Minibinder mutations against an AraC family transcriptional regulator

A tryptophan on one of the target's helices, flanked a turn away by a phenylalanine and a second tryptophan, was the landmark of the site. The target was an AraC family transcriptional regulator from Apibacter adventoris, possibly a single domain of it, and the binder was a 64-residue minibinder. All structures and changes in binding described here were predicted, and none was measured.

Target sequence: MKLSVIREVRTNNFNDSEIINKIQTLWNDSMQDIQKLNYKGNIYGVYHKYESNYKGDYTVSIMIEDNKKGIELSLENYKIFNEEKTDKESVFLTWHKIWKLEEDGKLHRAYTYDFEKYDPSGRIEIYIKEK

Starting binder sequence: NSSSREARRAFYLKRFAKALKEAEELKEELKNSDDPYEKIALRGQIRFPAKLAIKVYEELEKEQ

A model of the two together, with the target as the first chain:
């Protein structure tokens, strides 16, 4: 799969007081840029360049499919968490489930590239890279 | 010590509670939107604070 970056930010879950503002700005600015491109494909919220695990610094990028300028992302060794309905509670519980599986030793995360795939039909899938 | 941990927990929860309230307002915009790409942007802005608040809360509970 070939993805290109629209915008990205560097942050930390515990040490960045601006994380919520950064994420809001990231989405707003990226979607303005995507609209200017007349892009009609899937949108990707990508977590990568992890310093360590969920406690370290990481980069959040908004990416689109781009067969010309995109960088190749292999889909090998991914666990996919699939929401068939887009109700807010189901999406919310999905990340909680992922973290619980990791904590219980039932999901062995690589902390390379993880992403949320946003389908224009309203489907959201979370892709977690396994070791 | 428990009082220091509780002060830190209260500070983080207050900050994220404000963010979660703002996200609830965006949920009304999401419900009224007919544009698939506007909906994507709103979902991204709504989902991240909620996800983060849960993770921060759970980690603070472990420190107790």
């Amino acid at each position: 799969m070939k993805l290109s970056v629209i915008r990205e930010v560097r942050t930390n879950n515990f040490n960045d007081s601006e994380i919520i503002n950064k994420i809001q700005t990231l989405w707003n600015d990226s979607m303005q840029d995507i609209q200017k491109l007349n892009y009609k494909g899937n949108i990707y919220g990508v977590y990568h360049k992890y310093e360590s695990n969920y406690k370290g610094d990481y980069t959040v990028s908004i990416m689109i499919e781009d067969n010309k300028k995109g960088i190749e992302l292999s889909l090998e060794n991914y666990k996919i968490f699939n929401e068939e309905k887009t109700d807010k509670e189901s999406v919310f519980l999905t990340w909680h489930k992922i973290w619980k599986l990791e904590e219980d030793g039932k999901l062995h995360r690589a902390y390379t590239y993880d992403f949320e795939k946003y389908d224009p039909s309203g489907r959201i899938e979370i892709y977690i890279k396994e070791k | 010590n428990s009082s220091s941990r509780e002060a830190r927990r209260a500070f983080y929860l207050k900050r994220f509670a404000k963010a979660l309230k703002e996200a609830e307002e965006l949920k009304e915009e999401l419900k009224n939107s007919d544009d698939p790409y506007e909906k994507i942007a709103l979902r991204g802005q709504i989902r991240f604070p909620a996800k983060l608040a849960i993770k921060v809360y759970e980690e603070l509970e472990k420190e107790q």

The binder's second helix made most of the starting contacts, reaching the target's aromatic group of F92, W95 and W99 and a hydrophobic patch of I19, I20 and I23. Each design mutated the reference, meaning the best binder so far, and was compared with it.

Design 1. F48D, K51L and E58Y together came out behind the starting binder in the prediction. All three lay in helix 2. F48 had packed on the target's three isoleucines, which the charged aspartate hardly reached. L51 exchanged a hydrogen bond to target Y47 and packing on W95 and W99 for contact with F92, and Y58 lost the glutamate's bond to target H96. The pose also shifted, and no single mutation could be blamed.

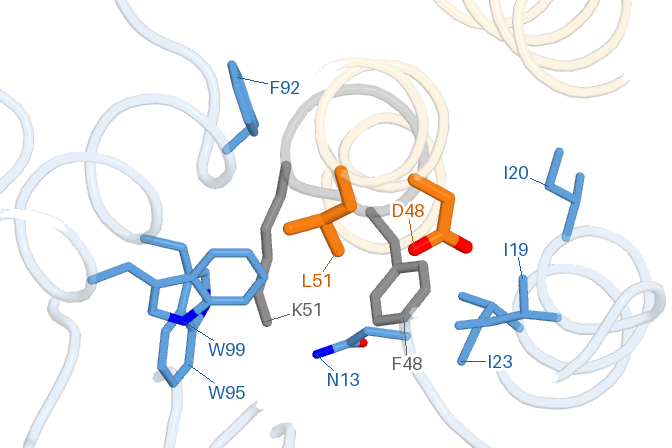
F48D and K51L near target I19, I20, I23, F92, W95 and W99, with old side chains gray, new ones orange and target residues blue. In every panel, a dashed line is a polar contact in that particular model; some don't hold up in repeat predictions, and the text doesn't count them.

Design 2. Y37D, F48A and K62R were far inferior by the score. Y37, early in helix 2, had packed on target M31, K40, I43 and P120 and bonded to the nearby backbone, whereas aspartate reached only M31 and Q35. A48 kept just I23 of the target's isoleucines, and R62 dropped a salt bridge to target E103. Removing two aromatic rings probably cost much buried surface, though the mutations were not separated.

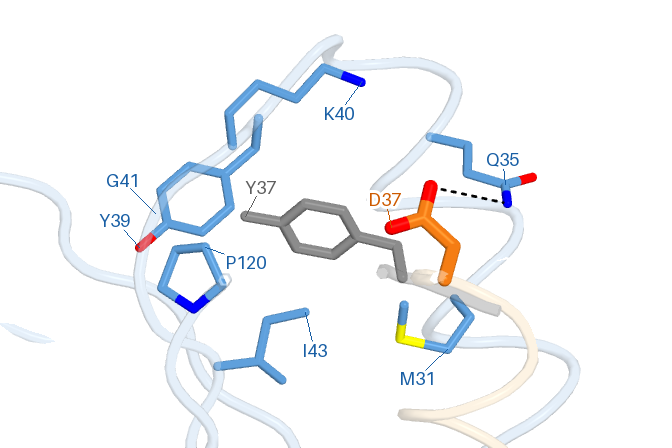
Y37D with target M31, Q35, K40, I43 and P120.

Design 3. R15L was predicted to strengthen binding and became the reference. In helix 1, arginine had only grazed target D16 and S17. Leucine packed on target I20, and the binder's F11 and Y12 gained contacts with the target loop from F14 to S17. A nonpolar side chain appeared to suit this edge of the isoleucine patch.

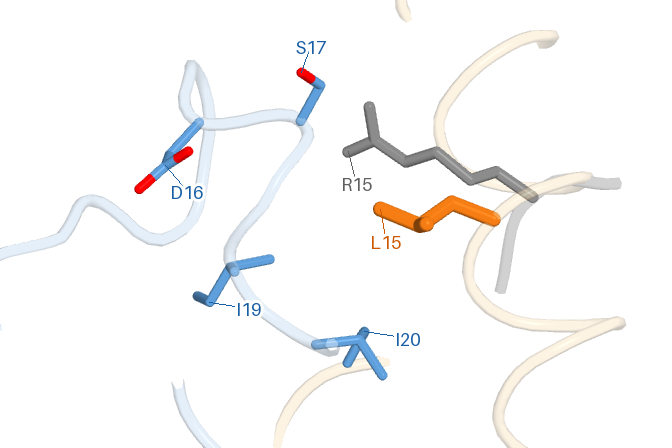
R15L with target D16, S17, I19 and I20.

Design 4. A41N made the binder less likely to bind, by the model. This helix 2 alanine had rested on target M31. Asparagine kept that contact and added a hydrogen bond to target N28, while binder Y12 lost its bonds to the target backbone. The amide may have been too bulky here, but the contacts did not clearly explain the loss.

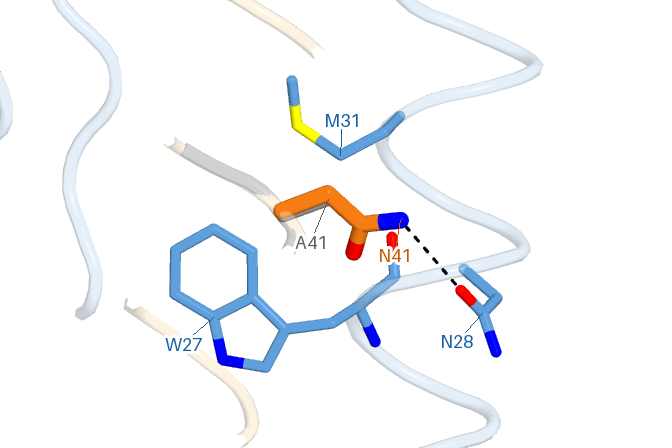
A41N with target W27, N28 and M31.

Design 5. With E59K, the binder fell behind in the prediction. Near the end of helix 2, glutamate had packed on target F14 and Y54 and hydrogen-bonded to the tyrosine. Lysine retained only F14, suggesting that an acceptor for the tyrosine hydroxyl was useful in this reference.

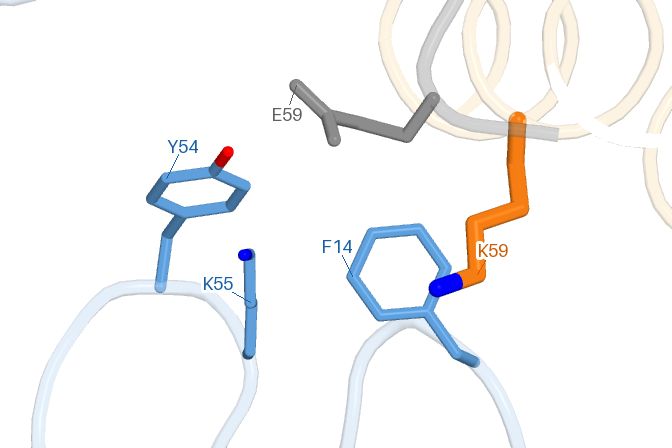
E59K with target F14, Y54 and K55.

Design 6. F48Q was predicted to weaken binding greatly. Of the target's three isoleucines, glutamine touched only I23, and it formed a hydrogen bond to target Y58. In this setting, that bond apparently could not make up for leaving I19 and I20 less covered.

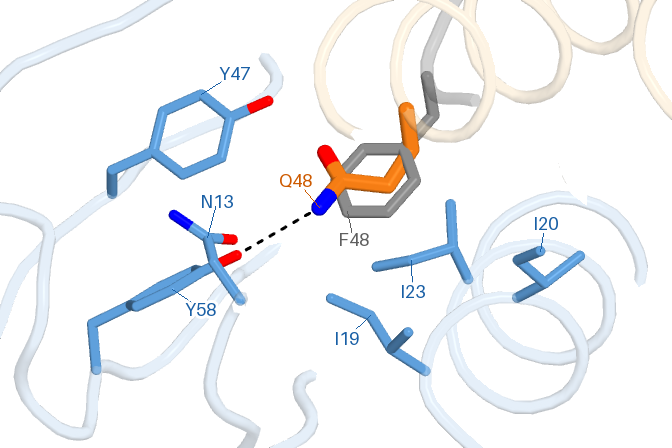
F48Q with target I19, I20, I23 and Y58.

Design 7. K51N was inferior by the score. Asparagine still touched target W95 and W99 and bonded to the backbone of their helix, but it no longer reached target Y47. Lysine's long chain, able to lie along aromatic rings while its tip remains polar, probably fitted better despite making fewer hydrogen bonds.

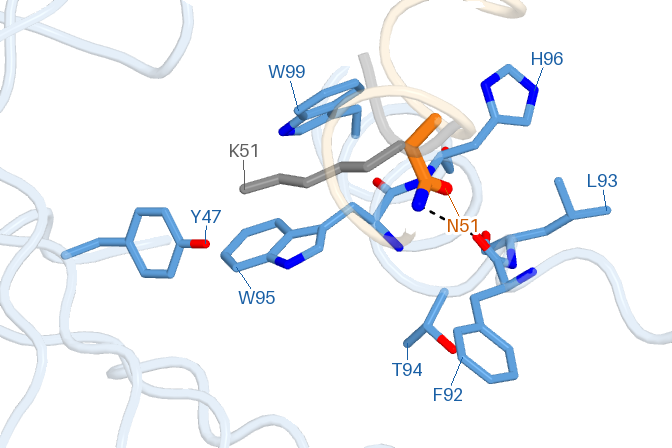
K51N with target Y47, F92, W95, H96 and W99.

Design 8. K51W left the binder much less likely to bind, by the model. Tryptophan packed on target N13, W95 and W99 without bonding to Y47. Leucine and asparagine had also lost that bond, and the especially poor result here suggested that a rigid, bulky ring was hard to accommodate as well.

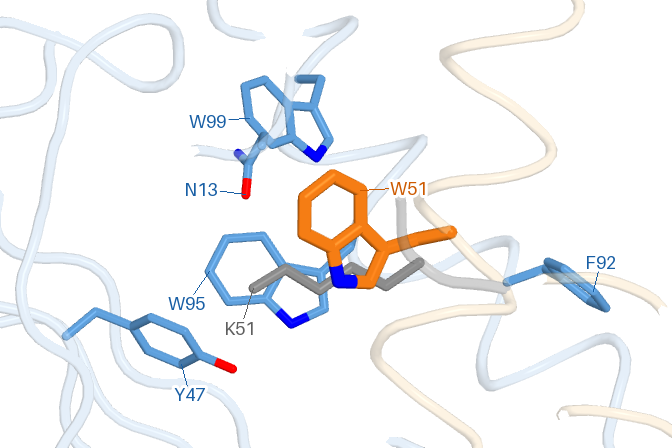
K51W with target N13, Y47, W95 and W99.

Design 9. L15F, K27Y and P49K together were level with the reference by the score, and were not kept. In helix 1, F15 added target I19 to the I20 contact, and Y27 reached target T86, D87 and K88 where lysine had made no steady contact. In helix 2, K49 packed on target I20. Binder Y12 lost its backbone bonds to the target, so gains and losses may have cancelled.

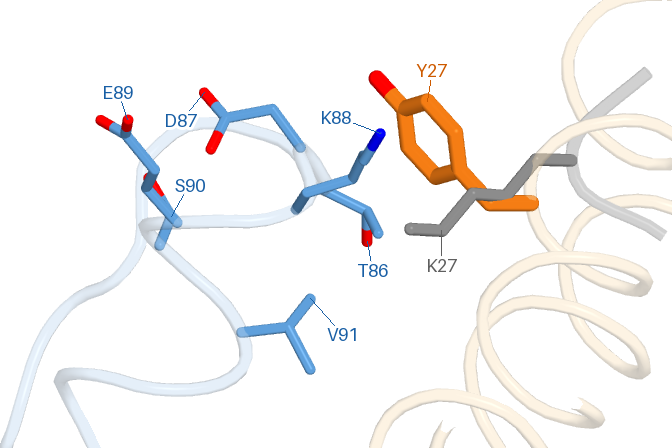
K27Y with target T86, D87 and K88.

Design 10. F48Q, P49L and I54V came out far ahead in the prediction, and all three entered the reference. L49 packed on target I20 and I23, where proline had scarcely touched I20. Q48 now hydrogen-bonded to target W27, Y47 and E116. V54 packed on target F92, H96 and W99, where isoleucine had only brushed H96. Since F48Q alone had done badly, its partners changed the picture. Plausibly leucine took over covering the isoleucines, leaving glutamine free to meet polar groups, and replacing proline may also have regularized the helix. Neither P49L nor I54V was tested alone.

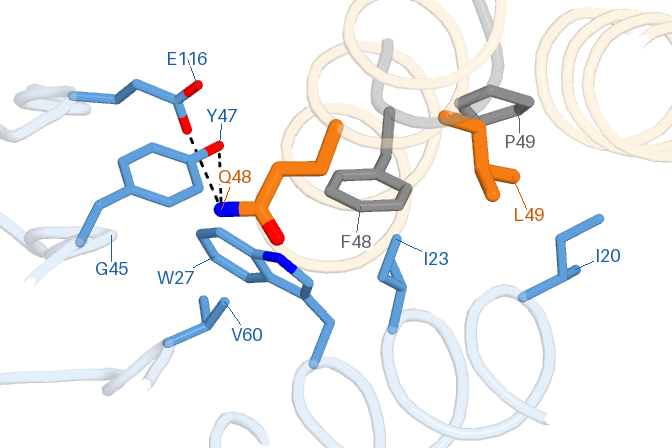
F48Q and P49L with target I20, I23, W27, Y47 and E116.

Design 11. Y12L, A41V and Q48W were inferior to the new reference by the score. L12 still packed on target F14, and V41 touched target W27 as well as M31. W48 spread over target I23, Y47, Y58 and V60 but gave up the bonds to W27 and E116. Those lost bonds or crowding at position 41 could have been responsible.

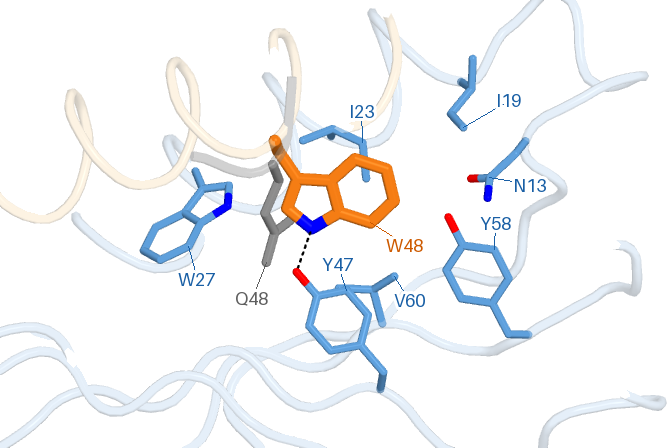
Q48W with target I23, W27, Y47, Y58 and V60.

Design 12. A41S left predicted binding about unchanged, and alanine stayed. Like asparagine, serine touched target M31 and bonded to N28. The bond brought no evident benefit in either case, and serine was perhaps tolerated because it was small.

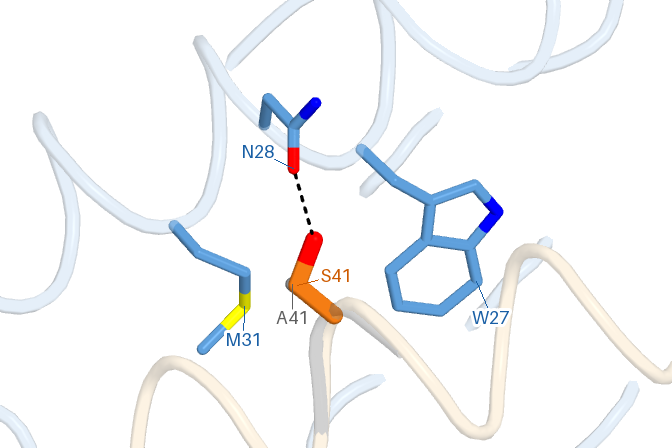
A41S with target W27, N28 and M31.

Design 13. F11Y, K18R and R47W finished even with the reference in the prediction and were not adopted. In helix 1, Y11 loosened the contact with target N15 and S17, while R18 stayed on target I20. In helix 2, W47 traded a salt bridge to target E83 for broad packing that included W95, Y118, I124 and I126.

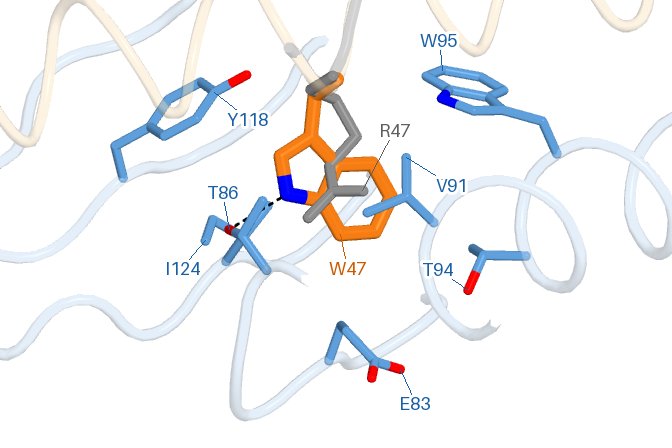
R47W with target E83, V91, W95, Y118 and I124.

Design 14. R47W alone was about as likely to bind as the reference, by the model, so arginine remained. The indole again lay against target V91, W95, Y118, I124 and I126. Nonpolar packing seemed to substitute for the salt bridge without improving on it.

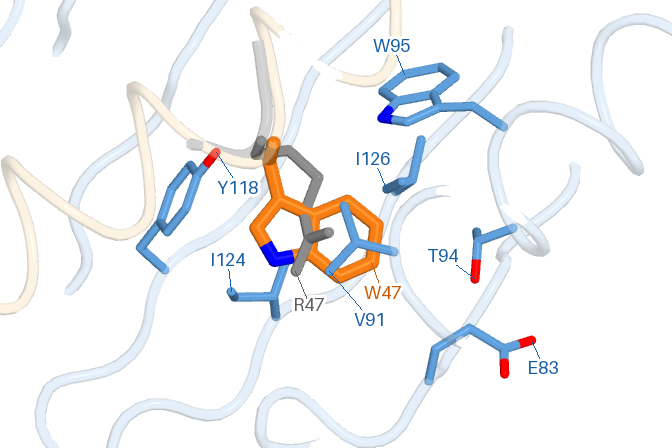
R47W with target V91, W95, Y118, I124 and I126.

Design 15. Y12D, L26V and D35E were predicted to weaken binding. In helix 1, aspartate lost the packing of Y12 on target F14. V26, in the same helix, and E35, in the following loop, remained at the fringe of target Q24 and Q35 respectively. The uncovered F14 was the likeliest cause, although it was not isolated.

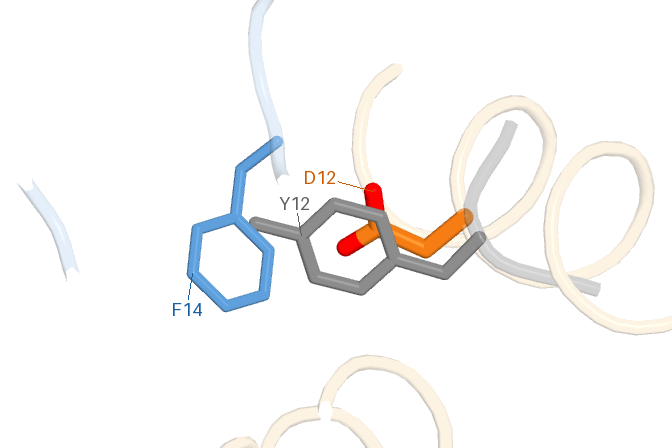
Y12D with target F14.

Design 16. D35Y, R47S and A50L made no clear difference by the score and were not kept. Y35 packed on and bonded to target Q35. S47 replaced arginine's contacts with a hydrogen bond to target Y118, and L50 kept target F92 but lost V91. The E83 salt bridge again looked dispensable, though the other mutations may have compensated.

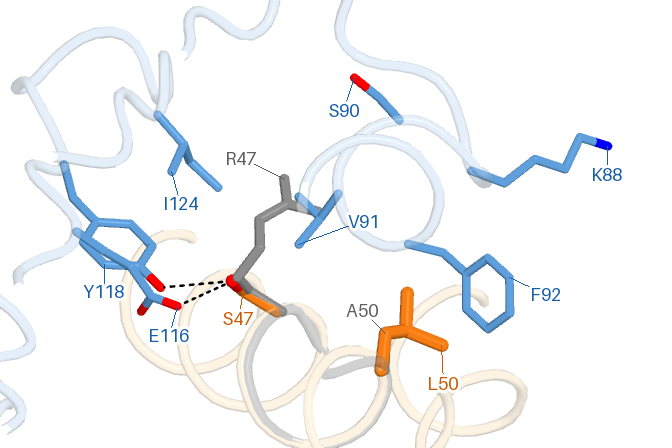
R47S and A50L with target V91, F92, E116 and Y118.

The best binder was design 10, carrying R15L, F48Q, P49L and I54V. It was far superior to the start by the score, and its interface was predicted with confidence.

Final binder sequence: NSSSREARRAFYLKLFAKALKEAEELKEELKNSDDPYEKIALRGQIRQLAKLAVKVYEELEKEQ

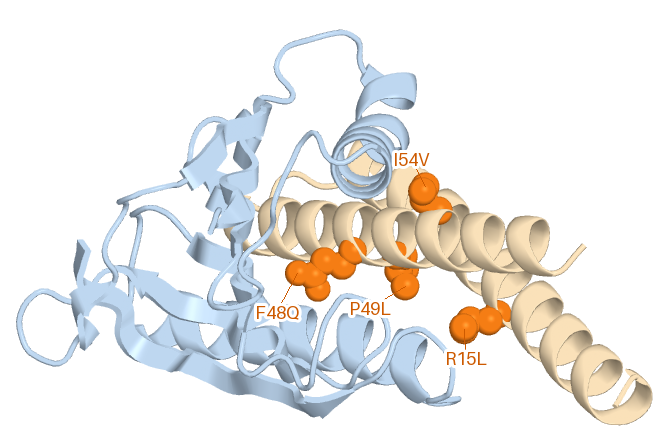
The final complex, with the target pale blue, the binder pale orange and side chains that differ from the start as orange spheres.

Overall, the predictions favored nonpolar cover for target I19, I20 and I23, supplied by binder L15, L49 and L52. Glutamine at binder position 48, bonding to target W27, Y47 and E116, was favored only in company with L49 and V54. Against the target's aromatic helix, the preferred arrangement was the long, flexible K51 on W95 and W99, with V54 alongside. The predictions also favored a small residue at position 41 against target M31, and glutamate over lysine at 59. Less directly, they supported keeping binder Y12 on target F14 and Y37 on target M31, while position 47 accepted varied side chains. They argued against asparagine at 41, asparagine or tryptophan at 51, aspartate in place of interface aromatics, and removing F48 without other cover for the isoleucines.